# Nanobody variants against a Hungatella XRE regulator

The target is a DNA-binding XRE family transcriptional regulator from Hungatella.

Target sequence: MKKATFGGRVQERREELHYTQEALAEVLGLSYNFIVALEGDRKKPSIQTFTKLINVLDVSADWLLGIEPSEHRKEREERFKYIDEKIGDLSITAQDRILTVVETMINYETRMDAKRQEK

Starting nanobody: DVQLVESGGGLVQAGGSLRLSCAASGFTISSYNMYWGRQAPGKGREWVSGIYKIEDATAYASSVKGRFTISRDNAKNTLYLQMNNLKPEDTALYYCARLSRLSGGKGDIYWGQGTQVTVSS

In silico complex, binder last:
């Protein structure tokens, strides 16, 4: 499976959803041969076809284009979501205090990184 | 909780009809792409028909086109599959599925438990 290419990602998701290439072509209003060529990276979709693809395959545009954030970035985003939810349960004053501490720590770390790079 | 409960299966003679239902709870079916799949004994899962939230567009596998009709009743939050002119090769466990993207990337697939359709000759 060509997970590193556009066509490979189309094929991967199509198979997960149990579409045949004929079925996907039917849903998109395209020929079977076009789907085969698309998955083989021999053809590129129009913008209209791409928009239908992400909807029918239920994927983000970024995923289909291969512009995924790193796994480390995904994990960081999940941690921030949890923190945001917990902070939201607090008073406005408590939220401001916590955010001020976070901003102060970010400023400190930024200065330390800049200082390290000057040397 | 997201739930999908299929019903309406059973034993039917070839040439007969059945209407399958998929009752959804925990979400609004009109906000998602939905489809019916089936799994015949000893075979992998096969997509049968889908209904897409944009314009309520419908699509069918070639093996069932003209015989099956997918629809939904938004007031009852229920997906349907009307199956006419049933054939023995339509014998399978039929299940509905909801597609949803919870975050970026690929959406999760939520499956029902399925309802058995058996077509005798």
């Amino acid at each position: 499976m060509k997970k590193a290419t556009f066509g490979g990602r189309v094929q991967e998701r199509r198979e997960e959803l149990h579409y045949t290439q004929e079925a996907l072509a039917e849903v998109l209003g395209l020929s079977y041969n076009f789907i085969v060529a698309l998955e083989g990276d021999r053809k590129k979709p129009s913008i209209q076809t791409f928009t239908k693809l992400i909807n029918v395959l239920d994927v983000s545009a970024d995923w289909l284009l291969g512009i995924e954030p790193s796994e480390h970035r995904k994990e960081r985003e999940e941690r921030f979501k949890y923190i945001d939810e917990k902070i939201g349960d607090l008073s406005i004053t408590a939220q401001d205090r916590i955010l001020t501490v976070v901003e102060t720590m970010i400023n400190y770390e930024t200065r330390m990184d800049a200082k390290r790079q000057e040397k | 909780d997201v739930q999908l409960v299929e019903s309406g299966g059973g034993l039917v003679q070839a040439g007969g009809s059945l209407r399958l239902s998929c009752a959804a709870s925990g979400f609004t079916i009109s906000s998602y792409n939905m489809y019916w799949g089936r799994q015949a004994p000893g075979k992998g899962r096969e997509w049968v028909s889908g209904i897409y939230k944009i314009e309520d567009a419908t699509a069918y596998a070639s093996s069932v086109k003209g015989r099956f009709t997918i629809s939904r009743d938004n007031a009852k939050n229920t997906l349907y599959l009307q199956m006419n002119n049933l054939k023995p090769e339509d014998t399978a466990l039929y299940y509905c599925a909801r597609l949803s993207r919870l975050s970026g990337g690929k959406g999760d697939i939520y499956w029902g438990q399925g309802t058995q359709v058996t077509v005798s000759s």

Every structure here is predicted, and every statement about binding is inferred from those models rather than measured.

## CDR3 and its neighbours along target D58 and S60

The first variant changes R to H at position 101 of the binder (numbering is sequential along each chain), where the arginine only grazes target D58. Predicted binding is about the same, and the starting design remains the incumbent. H101 brushes target N55 and D58, so neither side chain appears to contribute much in this setting.

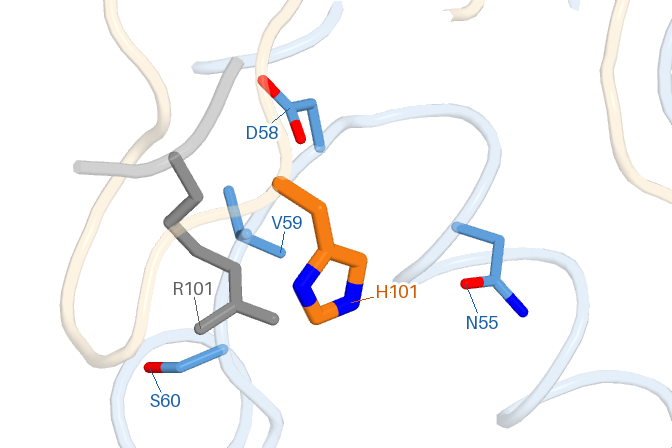
R to H at position 101, with the old side chain gray, the new one orange, and target N55, D58, V59 and S60 blue. In every panel, a dashed line is a polar contact in that particular model; only those that persist from model to model count as bonds in the text.

The next variant combines R to Y at position 101, G to R at position 105 and I to L at position 109. R101 lies at the edge of target D58, G105 hydrogen-bonds through its backbone to target S60, and I109 rests against target L17. This variant is predicted to bind more weakly and is dropped. It has no reliable modelled pose. An arginine may crowd the close backbone approach to target S60, but the three changes cannot be separated.

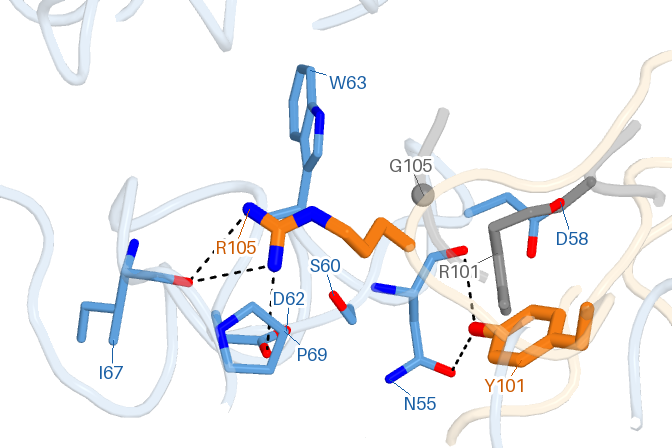
G to R at position 105 and R to Y at position 101, with target N55, D58, S60, D62 and W63.

Y to V at position 35 comes with R to H at position 101 and I to V at position 109. Y35 hydrogen-bonds to the backbone of target L17, which I109 also contacts, while R101 grazes target D58. The prediction is essentially unchanged, so the incumbent stays. Both valines make only faint contact, and binder L99 leaves target L17. New hydrogen bonds from the H101 backbone to target D58 and from binder N33 to target N55 may offset those losses.

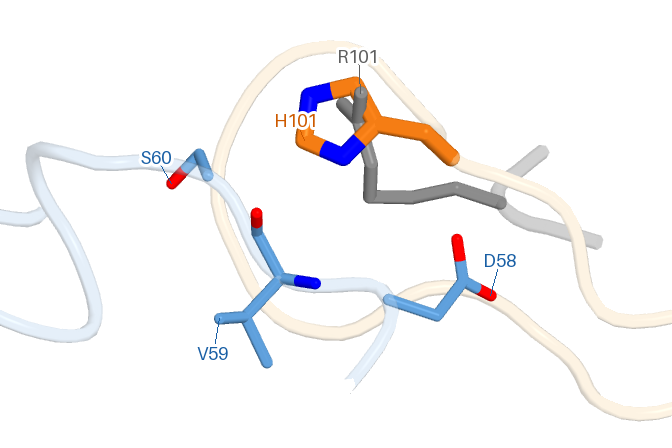
R to H at position 101 beside target D58, V59 and S60.

Another variant changes A to L at position 57, R to H at position 101 and G to Y at position 104. A57 has no stable contact, and R101 and G104 merely skim target D58 and S60, respectively. The variant is predicted to bind more tightly and becomes the incumbent. Y104 lies against target D62, W63 and P69 and hydrogen-bonds to the backbone of target I67. Binder L57 just reaches target V27, and H101 has no lasting partner. The added aromatic surface is a plausible explanation, although no variant tests it alone.

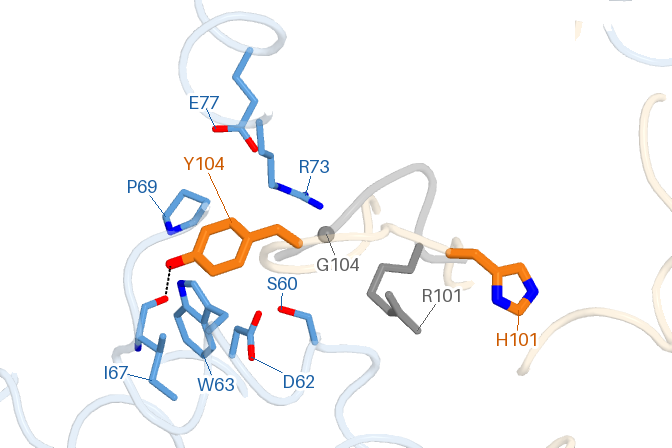
G to Y at position 104 and R to H at position 101, with target S60, D62, W63, I67 and P69.

K to R at position 53 is paired with L to T at position 99. K53 has no consistent partner, while L99 sits against target L17 and D58. Predicted binding tightens, and both changes carry forward. R53 forms a salt bridge with target D58, and T99 hydrogen-bonds to the same residue. Binder Y35 moves its hydrogen bond from the backbone of target L17 to that of V56, and binder S100 loses its backbone bond to D58. Together, a positive charge and a hydroxyl probably suit the target's carboxylate better than a nearby leucine does.

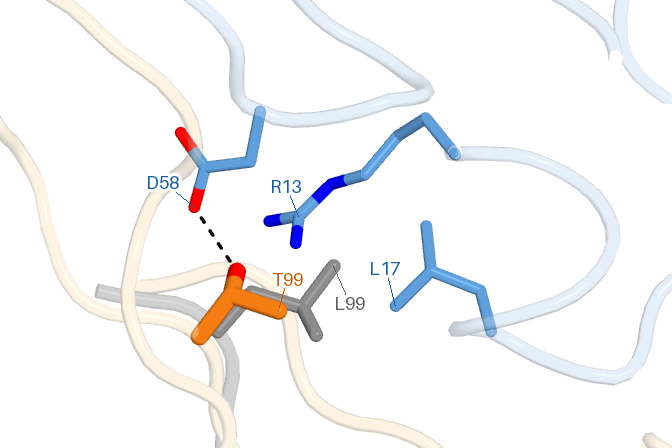
L to T at position 99 near target R13, L17 and D58, with the old binder laid onto the new pose.

## The CDR3 backbone beside target R13, D58 and S60

This variant changes S to N at position 100, S to Y at position 103 and G to D at position 107. The serines lightly touch target D58 and S60, respectively, and the G107 backbone hydrogen-bonds to target R13 and D58. It is predicted to bind far more weakly and is set aside. No dependable pose emerges. Placing an aspartate beside target D58 could cause repulsion or crowding, though the other changes may also matter.

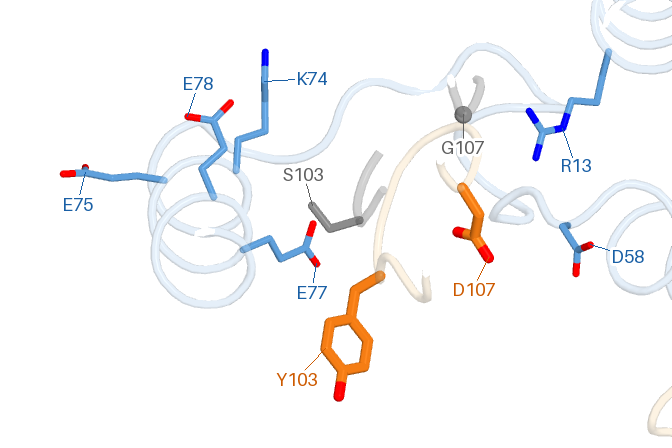
G to D at position 107 and S to Y at position 103, with target R13, D58, K74 and E77.

S to H at position 103 is tried with G to Y at position 107. Again, S103 skims target S60 and G107 bonds to target R13 and D58. Binding is predicted to be weaker, and the incumbent stands. Y107 keeps the backbone bonds and H103 hydrogen-bonds to target E78, but binder T99 loses its bond to target D58 and Y104 comes away from target D62 and W63. The larger residues may shift the loop, gaining local contacts at the expense of existing ones.

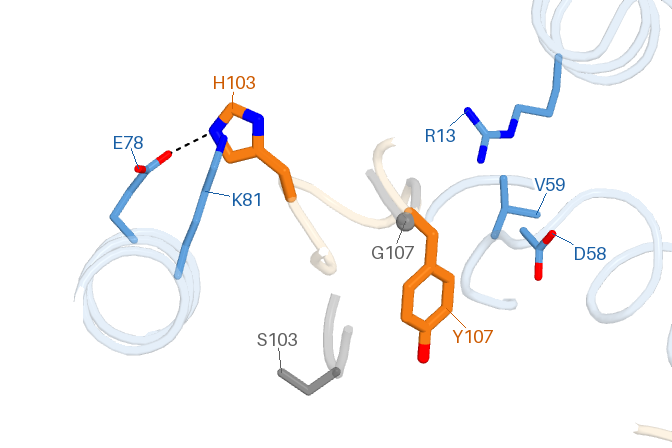
G to Y at position 107 and S to H at position 103 near target R13, D58 and E78, with the old binder laid onto the new pose.

A to S at position 59 accompanies G to S at position 105. A59 rests on target V27, and G105 pairs with the backbone of target S60. The prediction is for much weaker binding, so neither change is kept. The complex cannot be modelled with confidence. Even a small side chain may disturb the loop at position 105, or a hydroxyl may be a poor match for the nonpolar target V27.

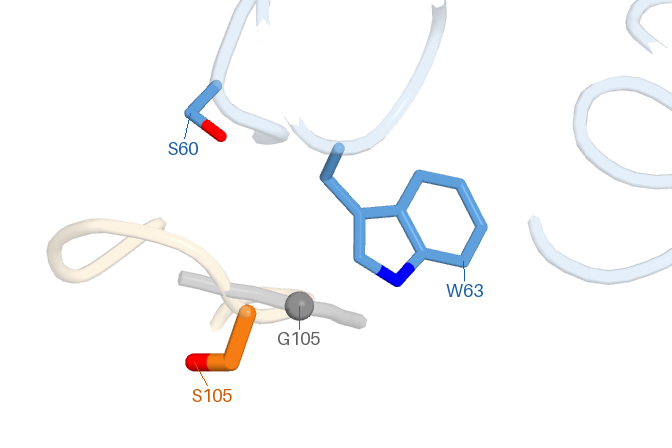
G to S at position 105 beside target S60 and W63.

## CDR1 and CDR2 around target N55

A single change, I to Y at position 54, replaces a binder residue with no persistent target contact. The variant is predicted to bind about as tightly as the incumbent and is not adopted. Y54 lies against target K52 and N55, while binder L57 settles on target V27 and H101 bonds to target D58. These extra contacts do not explain the flat result.

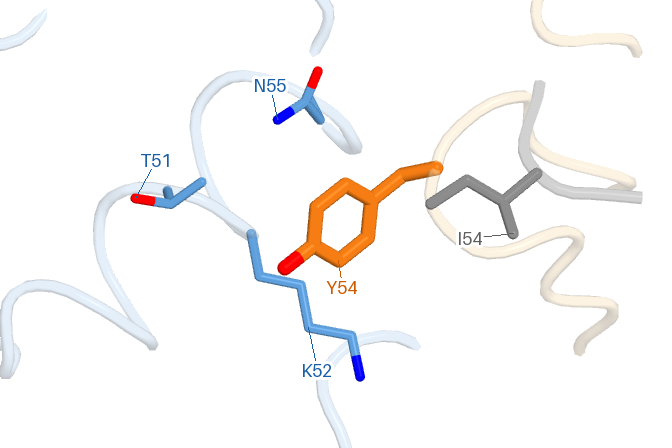
I to Y at position 54 near target T51, K52 and N55, with the old binder laid onto the new pose.

Next is N to L at position 33, where the asparagine hydrogen-bonds to the backbone of target N55. Far weaker binding is predicted, and N33 stays. The leucine only brushes target N55, V56 and D58, and binder Y35 loses its bond to the backbone of target V56. Leucine is close to asparagine in size but has no side-chain hydrogen-bonding groups, which suggests that this site needs polarity.

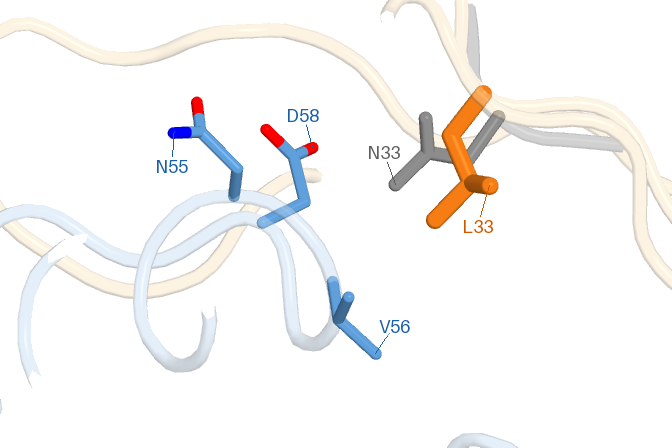
N to L at position 33 beside target N55, V56 and D58.

## CDR3 between target V59 and E77

S to N at position 103 replaces the serine that skims target S60. Predicted binding holds level, and the incumbent is retained. N103 contacts and hydrogen-bonds to target E77. A bond at the rim of an interface may gain little over the bonds both partners could make with water.

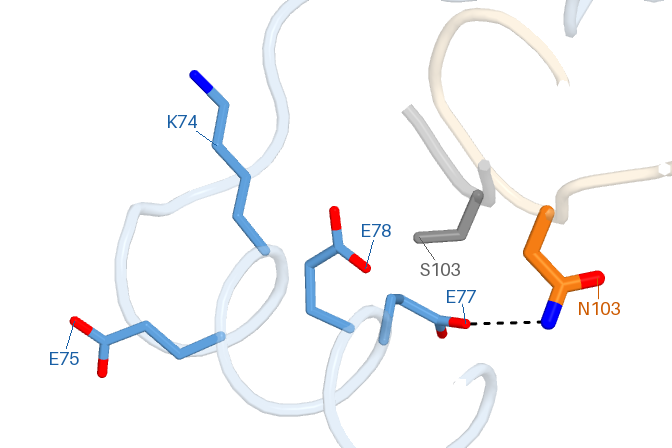
S to N at position 103 with target K74, E75, E77 and E78.

L to P at position 102 alters another residue in only glancing contact with target S60. This variant is predicted to bind far more tightly and takes over as the incumbent. P102 fits against target D58 and V59. Binder H101 now lies against and hydrogen-bonds to target D58, and N33 gains a bond to the backbone of target V56. Proline restricts backbone rotation, so it probably holds the loop in a shape that positions its neighbours well.

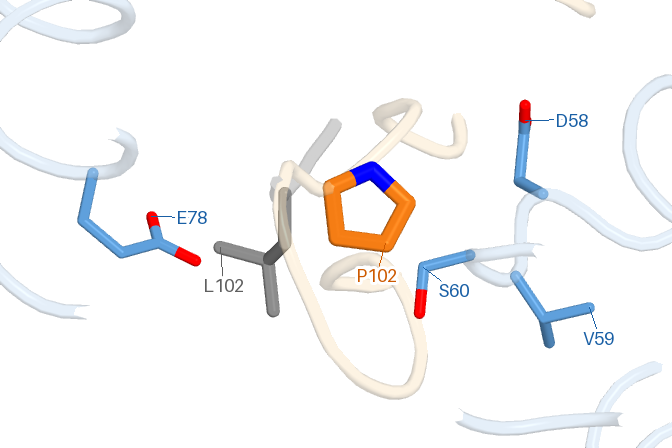
L to P at position 102 with target D58, V59, S60 and E78.

## The side chains surrounding target D58

One variant combines R to K at position 53, H to G at position 101 and S to R at position 103. R53 bonds to target N55 and D58, H101 bonds to target D58, and S103 grazes target S60 and E77. Predicted binding weakens sharply, and the variant is dropped. R103 forms a salt bridge with target E77, but K53 has no steady partner, G101 hardly reaches target D58, and binder N33 loses its bonds to target V56 and D58. A peripheral salt bridge apparently cannot replace this network.

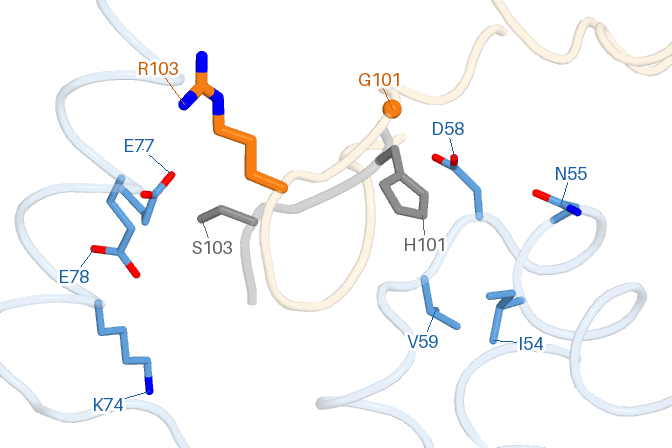
S to R at position 103 and H to G at position 101, with target N55, D58, V59 and E77.

N to F at position 33 is tried with R to A at position 53 and G to Q at position 107. All three original residues bond to target D58; N33 also bonds to target N55 and V56, R53 to target N55, and G107 to target R13. The variant is predicted to bind much more weakly, leaving the incumbent in place. There is no trustworthy pose to inspect. Losing polar partners for target D58 is a likely cause, but no single change can be blamed.

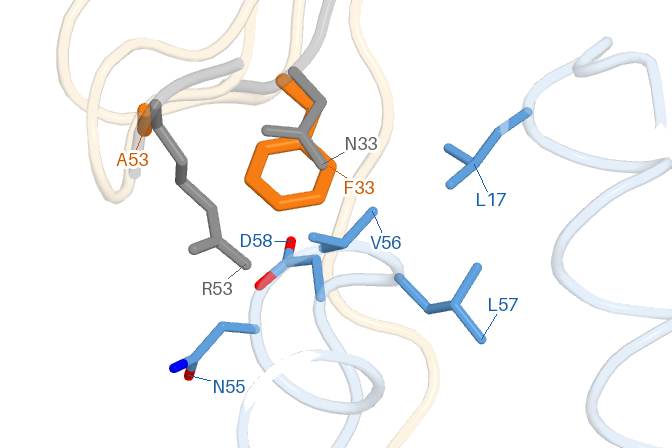
N to F at position 33 and R to A at position 53, with target L17, N55, V56 and D58.

Another combination is E to G at position 55, H to G at position 101 and I to L at position 109. Binder E55 has no stable contact, H101 bonds to target D58, and I109 lies across target R13, E16 and L17. A large loss of binding is predicted, so none is kept. G55 remains out of contact, G101 grazes target D58, and L109 retains only target L17. Binder N33 and Y35 lose their bonds to target V56, and N33 also releases target D58, suggesting that the disruption spreads beyond CDR3.

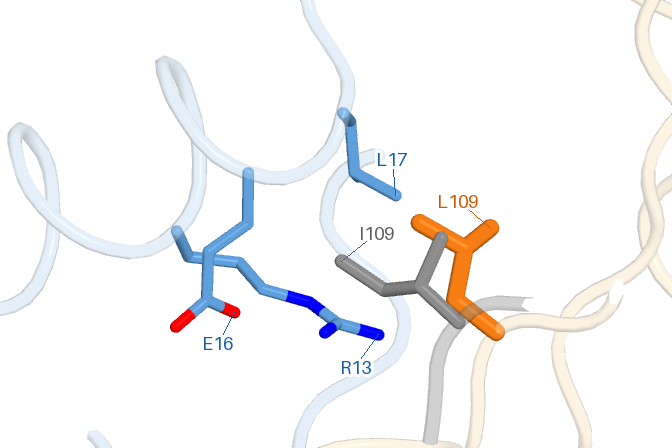
I to L at position 109 beside target R13, E16 and L17.

H to G at position 101 is then made alone, removing the ring that contacts and hydrogen-bonds to target D58. It is predicted to bind far more weakly, and H101 stays. The glycine scarcely touches target D58, binder N33 loses its bonds to target V56 and D58, and R53 loses its bond to target N55. This change could by itself account for the losses in both combinations containing it. Histidine is no better than arginine in the starting design, but beside P102 it seems to support the surrounding network; glycine may also loosen the loop.

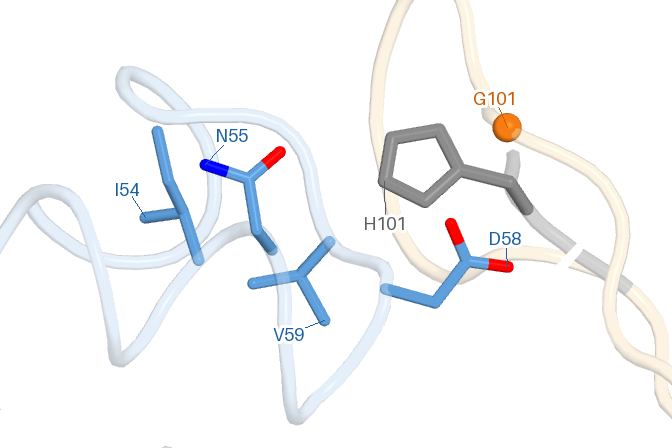
H to G at position 101 with target I54, N55, D58 and V59.

## The whole interface

The best design overall is the incumbent established by L to P at position 102. It also carries the changes to R53, L57, T99, H101 and Y104, and it is predicted to bind far more tightly than the start, with a confidently modelled interface.

Final nanobody: DVQLVESGGGLVQAGGSLRLSCAASGFTISSYNMYWGRQAPGKGREWVSGIYRIEDLTAYASSVKGRFTISRDNAKNTLYLQMNNLKPEDTALYYCARTSHPSYGKGDIYWGQGTQVTVSS

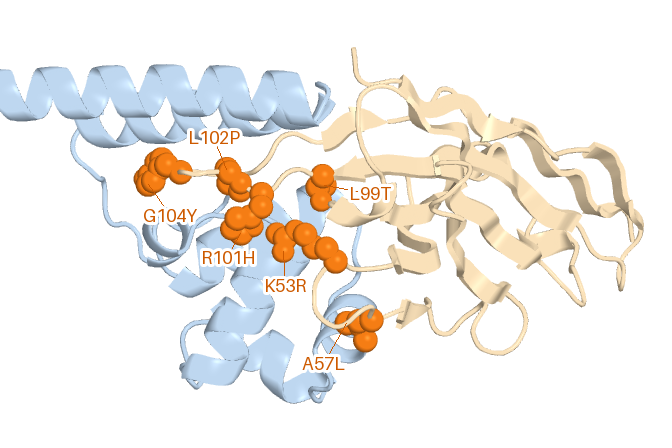
The final complex, with the target pale blue, the binder pale orange and side chains that differ from the start as orange spheres.

The predictions favor a binder that surrounds target D58 with polar partners: an amide at position 33, arginine at 53, a small hydroxyl at 99 and histidine at 101, with proline at 102 apparently shaping the loop. Single changes support N33, H101 and P102. R53 and T99 are supported only in combinations, as is the aromatic Y104 against target W63 and P69.

Other modelled contacts are never varied. Binder K106 forms salt bridges with target E12 and E16, as K65 does with target E26, while binder R45, W47, Y52 and W111 cover target H18, Y19 and V27.

The predictions also favor keeping glycine at positions 105 and 107, where the binder's backbone pairs with the target's, and a branched nonpolar residue such as isoleucine at 109, although these positions are only tested in combinations. They argue against leucine at 33, glycine at 101, and giving up the bonds around target D58 for contacts at the rim.